The site on this transcriptional repressor from Actinomycetota is chemically mixed. Lysine, arginine, glutamate and several histidines lie among tyrosine rings and small side chains, spread over helix, strand and loop. A binder has to cover the nonpolar surface while accommodating polar groups that would otherwise be surrounded by water.

Target sequence: MPRAVPSAAVDEIIDVLRAAGERITTAKRALVSELLGSTAHVTAEELIERVQKVHPDVNKSTIYRILHSLEAHGIVEHVHLGHSAAVYHLSGKTHHHLVCESCGRVQEVPEATLAAIARKLRHDFGFSANLRHFAISGHCETCG

Starting binder, a 64-residue helical miniprotein: MEEVIREIMEELMYIYDVMGGKMSEEEREEYIRDLLYEYRDEYSPEELEYMFEELKERLSKMIQ

Backbone model:
């Protein structure tokens, strides 16, 4: 169940887009509201369904365009979590994920843990890892 | 015209990626039509049909 989204939080993102020269449409505002109301990862299909429920005249291609634009402005990011479809999250929350291939459970990895991994890769292999946008697939404790 | 085709191709590849590398022939045609609709006042019906077939061909090559 999505959280109630304060109008001020939606307005803040809309103000960023407006300042960047974006035209603000009903579809764009609705999509931003659905993104802010999501407490976990959300697929484009889920966002399309939620927006179209209120605004059935909005094309899927329009929603993909808005998502593409939000990503270009650094507001959202997408990641593939060991499955075929990408999930979106707000960029101000850097999330690095462990994805269970069996049940699909997602676990966030603290920045400090990733820093330790990056240091070890650097020391052992001389490799400067880019750990900003990735998920690690495996099996959670329950799935083994 | 070529610039528009390239812009639409970029959007199609974004959609393809986000969908997880799966796009049925019906979905490809649907998205191409949707994206071309925004240019319906800039191009003749014959030009739009050319662009549709060109985008379909380029998309097919890119996702093979």
């Amino acid at each position: 169940m999505p959280r109630a989204v304060p109008s001020a939080a939606v307005d803040e993102i809309i103000d960023v887009l407006r300042a960047a020269g974006e035209r603000i449409t009903t579809a764009k505002r609705a999509l931003v509201s659905e993104l802010l109301g999501s407490t976990a990862h959300v697929t484009a299909e889920e966002l399309i369904e939620r927006v179209q429920k209120v605004h059935p005249d909005v094309n899927k291609s329009t929603i993909y365009r808005i998502l593409h634009s939000l990503e270009a402005h650094g507001i959202v990011e997408h990641v593939h979590l060991g499955h075929s479809a990408a999930v979106y999250h707000l960029s101000g929350k850097t999330h690095h994920h462990l994805v269970c291939e069996s049940c699909g459970r997602v676990q966030e990895v603290p920045e400090a843990t990733l820093a330790a991994i990056a240091r070890k890769l650097r020391h052992d292999f001389g490799f400067s890892a880019n750990l900003r946008h990735f998920a690690i697939s495996g099996h959670c404790e329950t799935c083994g | 015209m070529e610039e528009v085709i390239r812009e639409i191709m970029e959007e199609l590849m974004y959609i393809y990626d986000v969908m997880g590398g799966k796009m049925s022939e019906e979905e490809r045609e649907e998205y191409i039509r949707d994206l071309l609709y925004e240019y319906r006042d800039e191009y003749s019906p014959e030009e739009l049909e050319y662009m549709f077939e060109e985008l379909k061909e380029r998309l097919s090559k890119m996702i093979q």

All structures and binding changes described here are computed predictions, and none has been checked by measurement.

At the start, the binder's first helix places Glu11, Tyr14, Ile15, Asp17 and Val18 against a target surface that includes Tyr64, His68, His78 and Tyr88. Its second helix brings Tyr31, Asp34 and Leu35 to target Ser61, and Glu38 to target Arg65. Each mutant is built on the running best and compared with it.

Per the predictions, Val18 to Ala with Glu53 to Asn appears to boost binding. In the first helix, Ala18 gives up valine's contact with target Tyr88 but still rests on Tyr64 and keeps the backbone hydrogen bond to Ala86. Binder Tyr14 now reaches target Leu67 and Tyr88, while Asp17 loses its backbone bond to target His80. The smaller side chain may let Tyr14 settle in, although the swap at 53, in the third helix and off the interface, could also contribute. Both swaps carry forward.

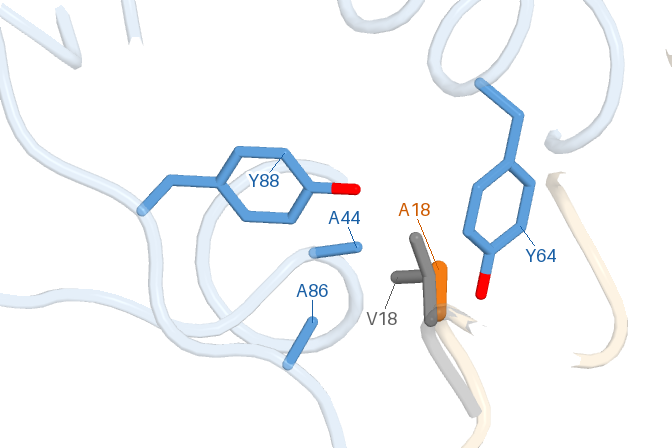
Val18 to Ala near target Tyr64, Ala86 and Tyr88, with the old side chain gray, the new one orange and target residues blue. Throughout, dashed lines are the polar contacts of just the one model drawn; the discussion ignores those that don't recur across predictions.

Glu10 to Tyr, Ala18 to Ile and Asp34 to Thr on the binder: predicted binding far down vs. the running best. Each swap adds contact. Tyr10 lies on target His68, Ile18 extends to His78 and Tyr88, and Thr34 hydrogen-bonds to Ser61. However, binder Tyr14 loses its packing against Tyr88 and its bond to the His68 backbone, so bulk at 18 may be displacing a more useful neighbor.

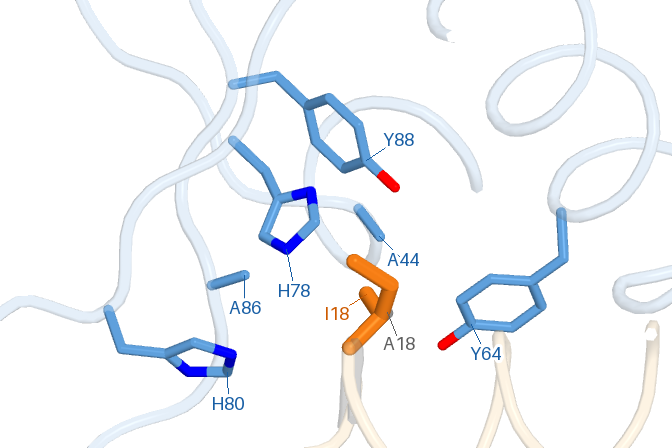
Ala18 to Ile among target Tyr64, His78, Ala86 and Tyr88.

Basically, Asp17 to Glu, Ala18 to Met and Asp34 to Asn push predicted binding downward. The longer Glu17 loses aspartate's hydrogen bonds to target His78 and His80. Met18 reaches target His78 and Tyr88, and Asn34 meets Asn59, but binder Tyr14 stops packing on Leu67 and Tyr88. Both the lost bonds and crowding at 18 are plausible costs.

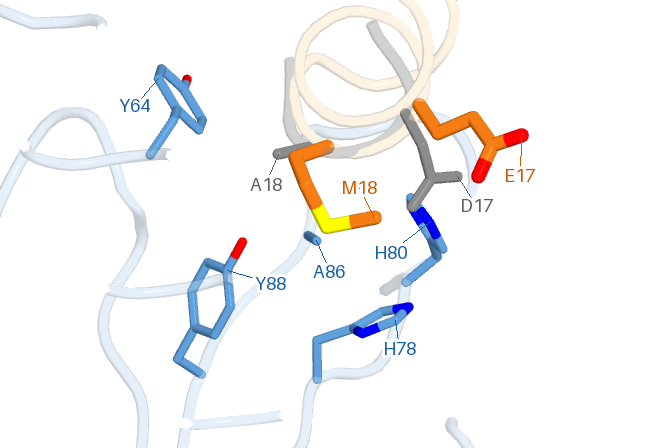
Ala18 to Met and Asp17 to Glu beside target His78, His80 and Tyr88.

Against the target, the form with Glu11 to Arg and Asp34 to Asn is predicted to perform worse than the running best. Glu11 hydrogen-bonds to target His68 and the Arg65 backbone. Arg11 loses both bonds and brings a positive charge close to Arg65. That repulsion probably outweighs the new hydrogen bond from binder Asn34 to target Asn59.

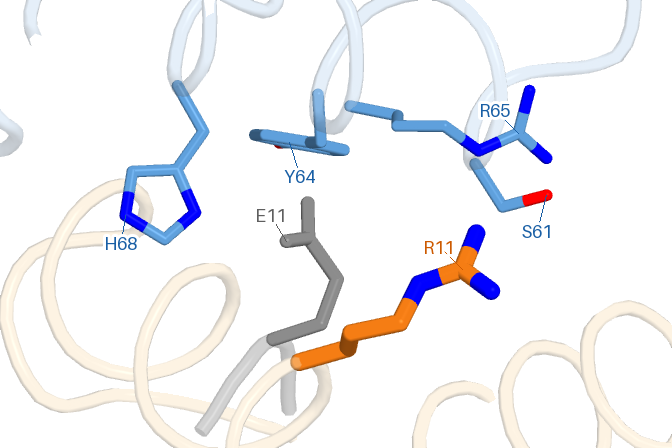
Glu11 to Arg near target Arg65 and His68.

The variant with Ile15 to Tyr and Met19 to Trp loses much of its predicted affinity. In the running best, Ile15 sits against target Tyr64, and Met19 only grazes Tyr64 and Ala85. The mutant cannot be placed reliably on the target, so its contacts are unknown. Two large rings may be more than this face of the first helix can accommodate.

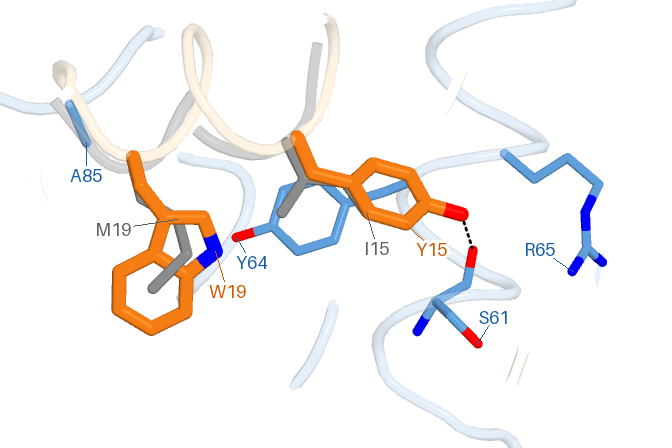
Ile15 to Tyr and Met19 to Trp, with target Tyr64, Arg65 and Ala85.

Per the modelling, Asp17 to Leu with Leu35 to Val appears to compromise binding severely. Leucine cannot replace aspartate's hydrogen bonds to target His78 and His80, and Val35, like the leucine before it, makes little contact. Binder Glu11 and Glu30 gain salt bridges to target Arg65 and Lys60, but Glu11 loses its bond to His68 and Tyr14 loses packing. The histidine pair seems to need a polar partner.

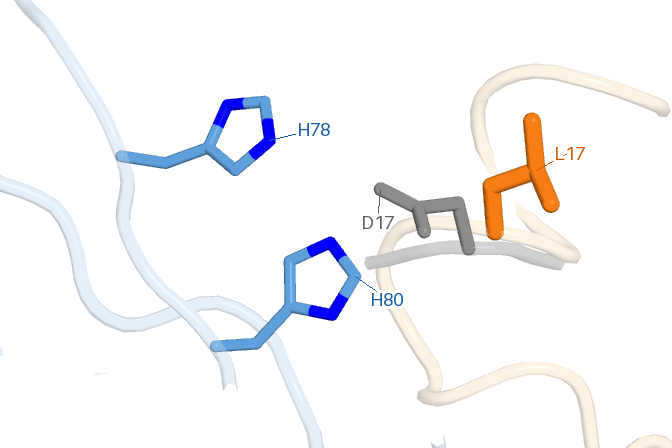
Asp17 to Leu facing target His78 and His80.

Ile15 to Leu, Ala18 to Leu and Met19 to Asp on the binder: predicted binding sharply down vs. the running best. No trustworthy bound arrangement emerges. The swaps reshape two residues that rest on target Tyr64 and put a charge beside them. Crowding or the cost of burying that charge could be responsible.

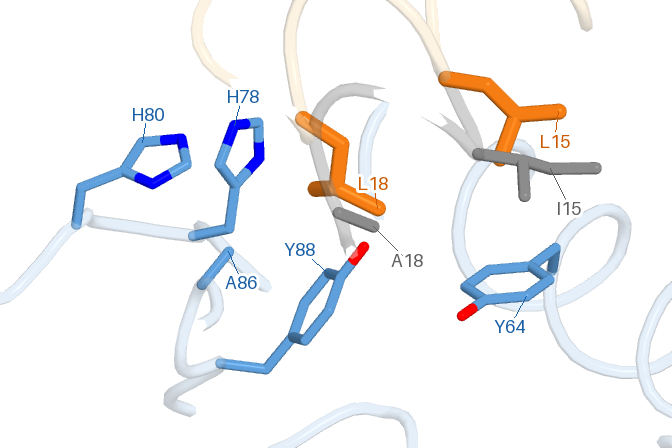
Ala18 to Leu and Ile15 to Leu, with target Tyr64, Ala86 and Tyr88.

Basically, Glu11 to Leu with Leu36 to Val pushes predicted binding upward. Leu11 gives up glutamate's hydrogen bonds but still lies against target Arg65 and His68. Binder Glu10 and Leu35 gain packing on target His68 and Ser61, respectively, and Tyr14 shifts its backbone partner from His68 to Leu67. Leucine plausibly covers the arginine's hydrocarbon stem and the histidine ring without the cost of stripping water from a charge. Position 36 makes no lasting target contact, though an effect within the binder is possible. Both swaps join the running best.

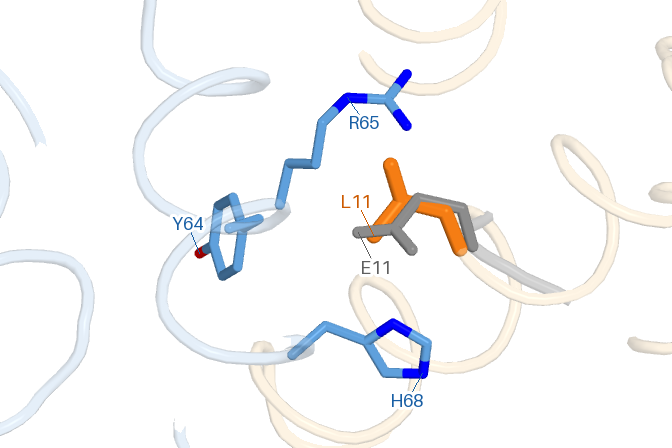
Glu11 to Leu against target Tyr64, Arg65 and His68.

Against the target, the form with Leu11 to Gln and Tyr14 to Trp is expected to perform far worse than the running best. Gln11 trades leucine's packing for a hydrogen bond to target Arg65. Trp14 lies on Arg65 and His68, abandoning tyrosine's packing and bonds with target Leu67 and Tyr88 and its bond to Glu71. Tryptophan has no hydroxyl and a broader ring system, which likely prevents it from serving the same network.

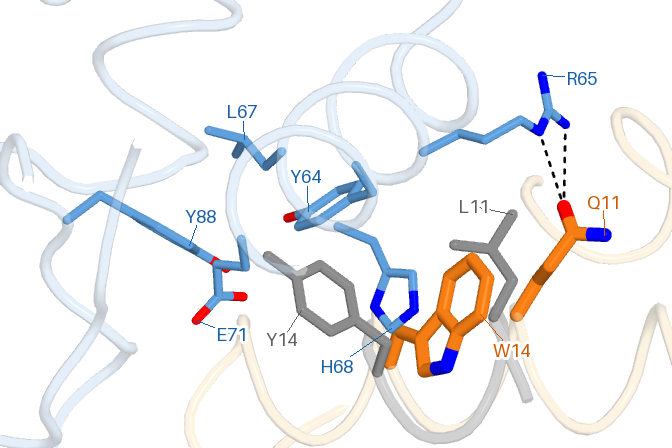
Tyr14 to Trp and Leu11 to Gln near target Arg65, His68, Glu71 and Tyr88.

The variant with Tyr14 to Arg, Asp17 to Lys and Glu38 to Leu suffers a large loss of predicted affinity. Its position on the target is too uncertain to assign contacts. The swaps remove the tyrosine network, the acid facing target His78 and His80, and the salt bridge to target Arg65. They also make the binder more positive at a site already bearing lysine and arginine.

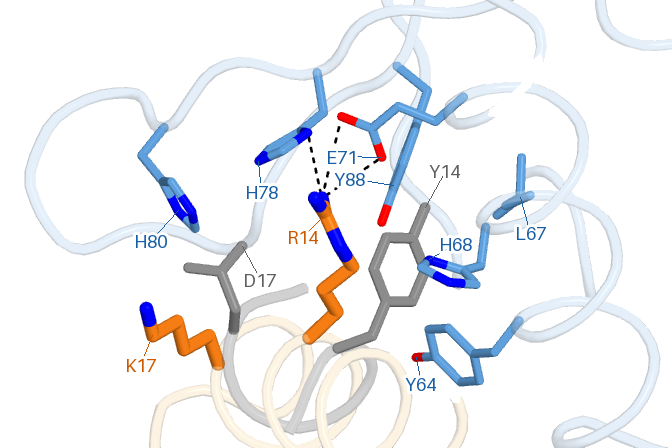
Tyr14 to Arg and Asp17 to Lys, with target Glu71, His78, His80 and Tyr88.

Per the calculations, Leu11 to Val with Asp17 to Glu appears to compromise binding. This time Glu17 keeps the bonds to both target histidines and also packs against His80. The shorter Val11 touches target Arg65 but no longer His68, and binder Tyr14 loses its bond to the Leu67 backbone. Reduced reach at 11 is a reasonable explanation, though the longer acid is not ruled out.

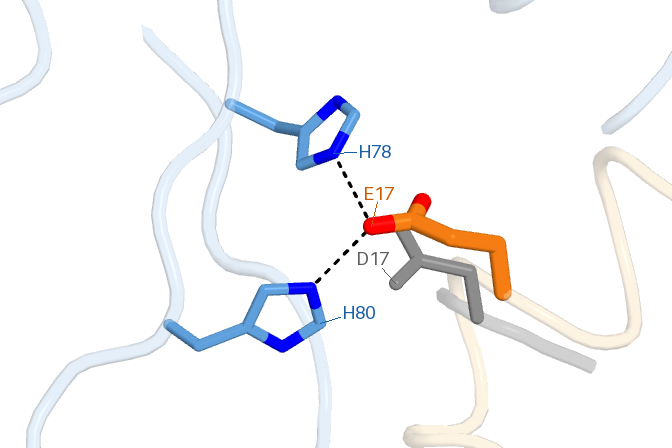
Asp17 to Glu beside target His78 and His80.

Ile15 to Leu and Glu38 to Asp on the binder: predicted binding well down vs. the running best. Leu15 still rests on target Tyr64, and Asp38 still forms the salt bridge with target Arg65. The contacts do not explain this large drop from two conservative swaps.

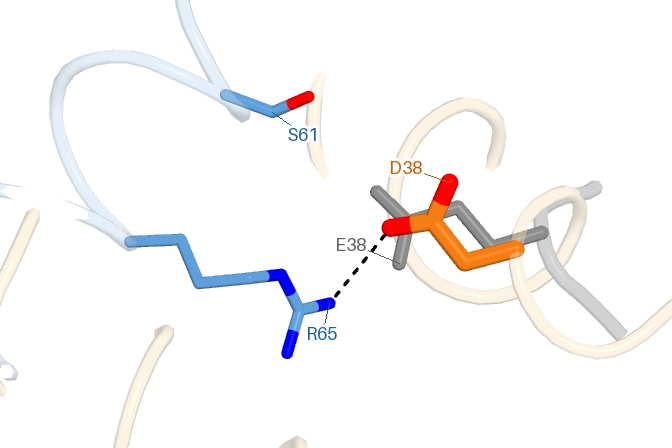
Glu38 to Asp near target Ser61 and Arg65.

Basically, Asp17 to Tyr and Met19 to Leu push predicted binding steeply downward. Tyr17 only brushes target His80 and bonds to neither histidine, while Leu19 stays at the margin of the interface. Binder Tyr14 also loses its bond to the backbone of target Leu67. A hydroxyl at the end of a large ring seems a poor substitute for a compact carboxylate.

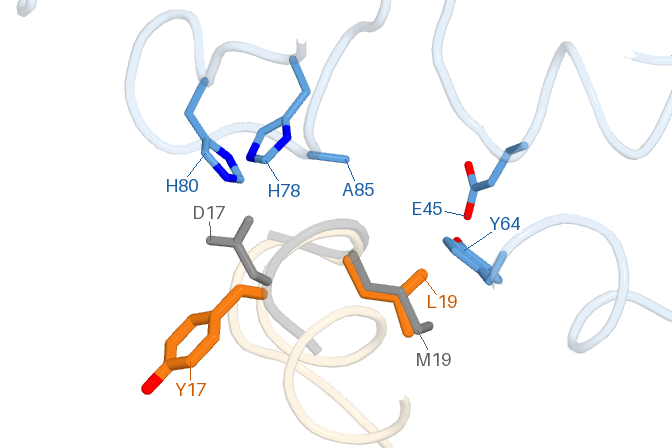
Asp17 to Tyr and Met19 to Leu near target Tyr64, His78, His80 and Ala85.

Against the target, the form with Tyr31 to Gln and Glu38 to Ser is modelled as performing worse than the running best. In the second helix, Tyr31 spans target Lys60, Ser61 and Tyr64, whereas Gln31 keeps only Tyr64. Ser38 reduces the salt bridge with target Arg65 to a hydrogen bond. A new salt bridge from binder Glu27 to Lys60 apparently does not make up for losing the ring and the acid.

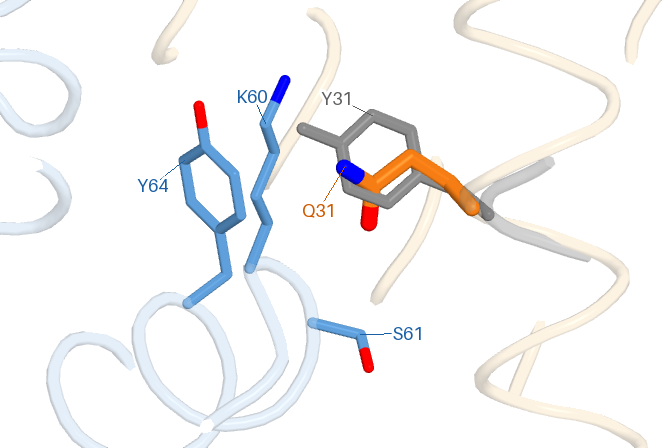
Tyr31 to Gln beside target Lys60, Ser61 and Tyr64.

The variant with Asp17 to Thr and Leu35 to His loses a great deal of predicted affinity. Thr17 is small and polar, yet it forms neither of aspartate's bonds to target His78 and His80. His35 lies on target Arg65 instead of Ser61, and binder Asp34 takes up contact with Ser61, including a hydrogen bond. Polarity alone appears insufficient at 17.

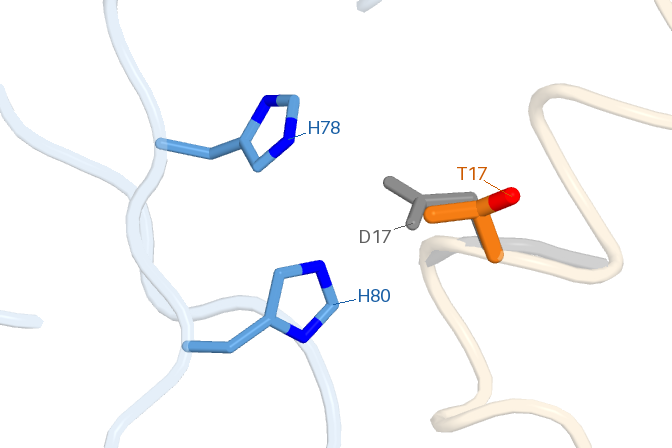
Asp17 to Thr facing target His78 and His80.

Per the predictions, Asp17 to His with Leu35 to His appears to compromise binding heavily. His17 also misses both target histidine bonds, and His35 only skims target Ser61 and Arg65. Binder Asp34 again bonds to Ser61, and Tyr14 regains its bond to the target His68 backbone. Losing the acid is a likely cost, but this mutant shares His35 with the previous one, so that swap may matter too.

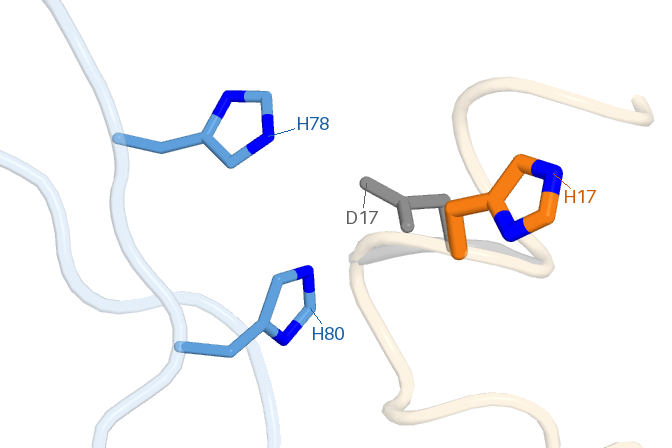
Asp17 to His facing target His78 and His80.

Arg6 to Glu, Tyr31 to His and Asp34 to Asn on the binder: predicted binding up vs. the running best. His31 preserves the ring contacts with target Lys60, Ser61 and Tyr64 and adds a hydrogen bond to Ser61. Asn34 packs against target Asn59 and Ser61 and also bonds to Ser61, where aspartate hardly made contact. Position 6 stays off the interface, though an acid there may suit the site's positive charges. Asn34 also occurs in two weaker mutants, so the gain can only be assigned to the combination. All three swaps are kept.

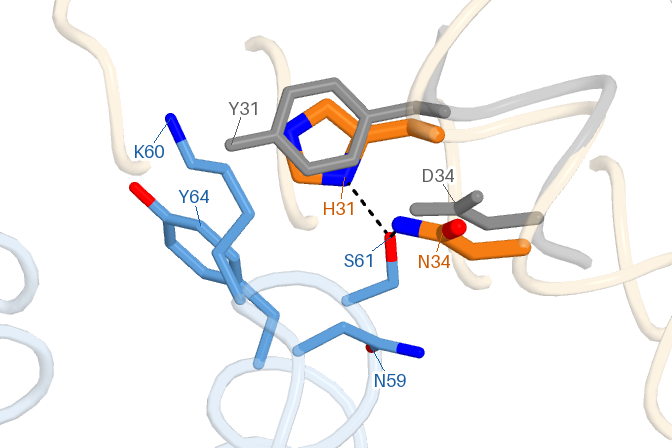
Tyr31 to His and Asp34 to Asn around target Asn59, Lys60, Ser61 and Tyr64.

This last mutant is the overall best, with a confidently modelled interface and predicted binding far above that of the starting design.

Final binder: MEEVIEEIMELLMYIYDAMGGKMSEEEREEHIRNLVYEYRDEYSPEELEYMFNELKERLSKMIQ

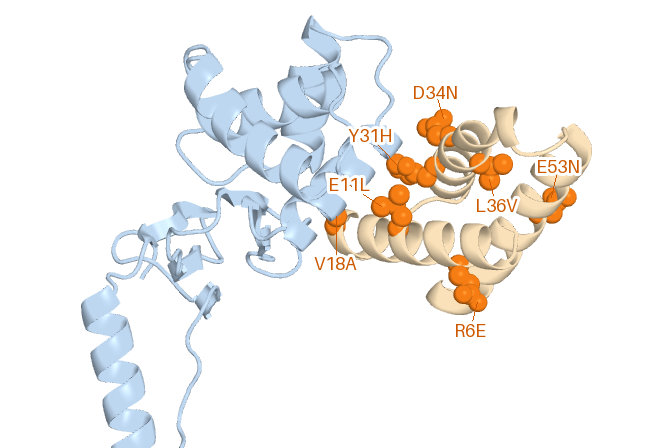
The whole final complex, with the target pale blue, the binder pale orange and side chains that differ from the start as orange spheres.

For this target, the predictions favor a first helix that combines snug packing with well-placed polar groups, though every swap is tested in company and single-position preferences remain inferences. Binder position 14 calls for tyrosine, which packs on target Leu67, His68 and Tyr88 and bonds to Glu71 and Tyr88. Position 17 calls for a short acid, aspartate, facing target His78 and His80. Leucine at 11 covers target Arg65 and His68, isoleucine at 15 rests on Tyr64, and alanine at 18 keeps the backbone bond to Ala86 while apparently leaving room for Tyr14.

On the second helix, the predictions favor a small polar ring at 31 and an amide at 34, both bonding to target Ser61, with leucine at 35 and glutamate at 38 paired with target Arg65. They argue against bulk at 18, large rings at 15 and 19, a positive charge next to Arg65, and replacing Tyr14 or Asp17, even when the mutant picks up contacts elsewhere.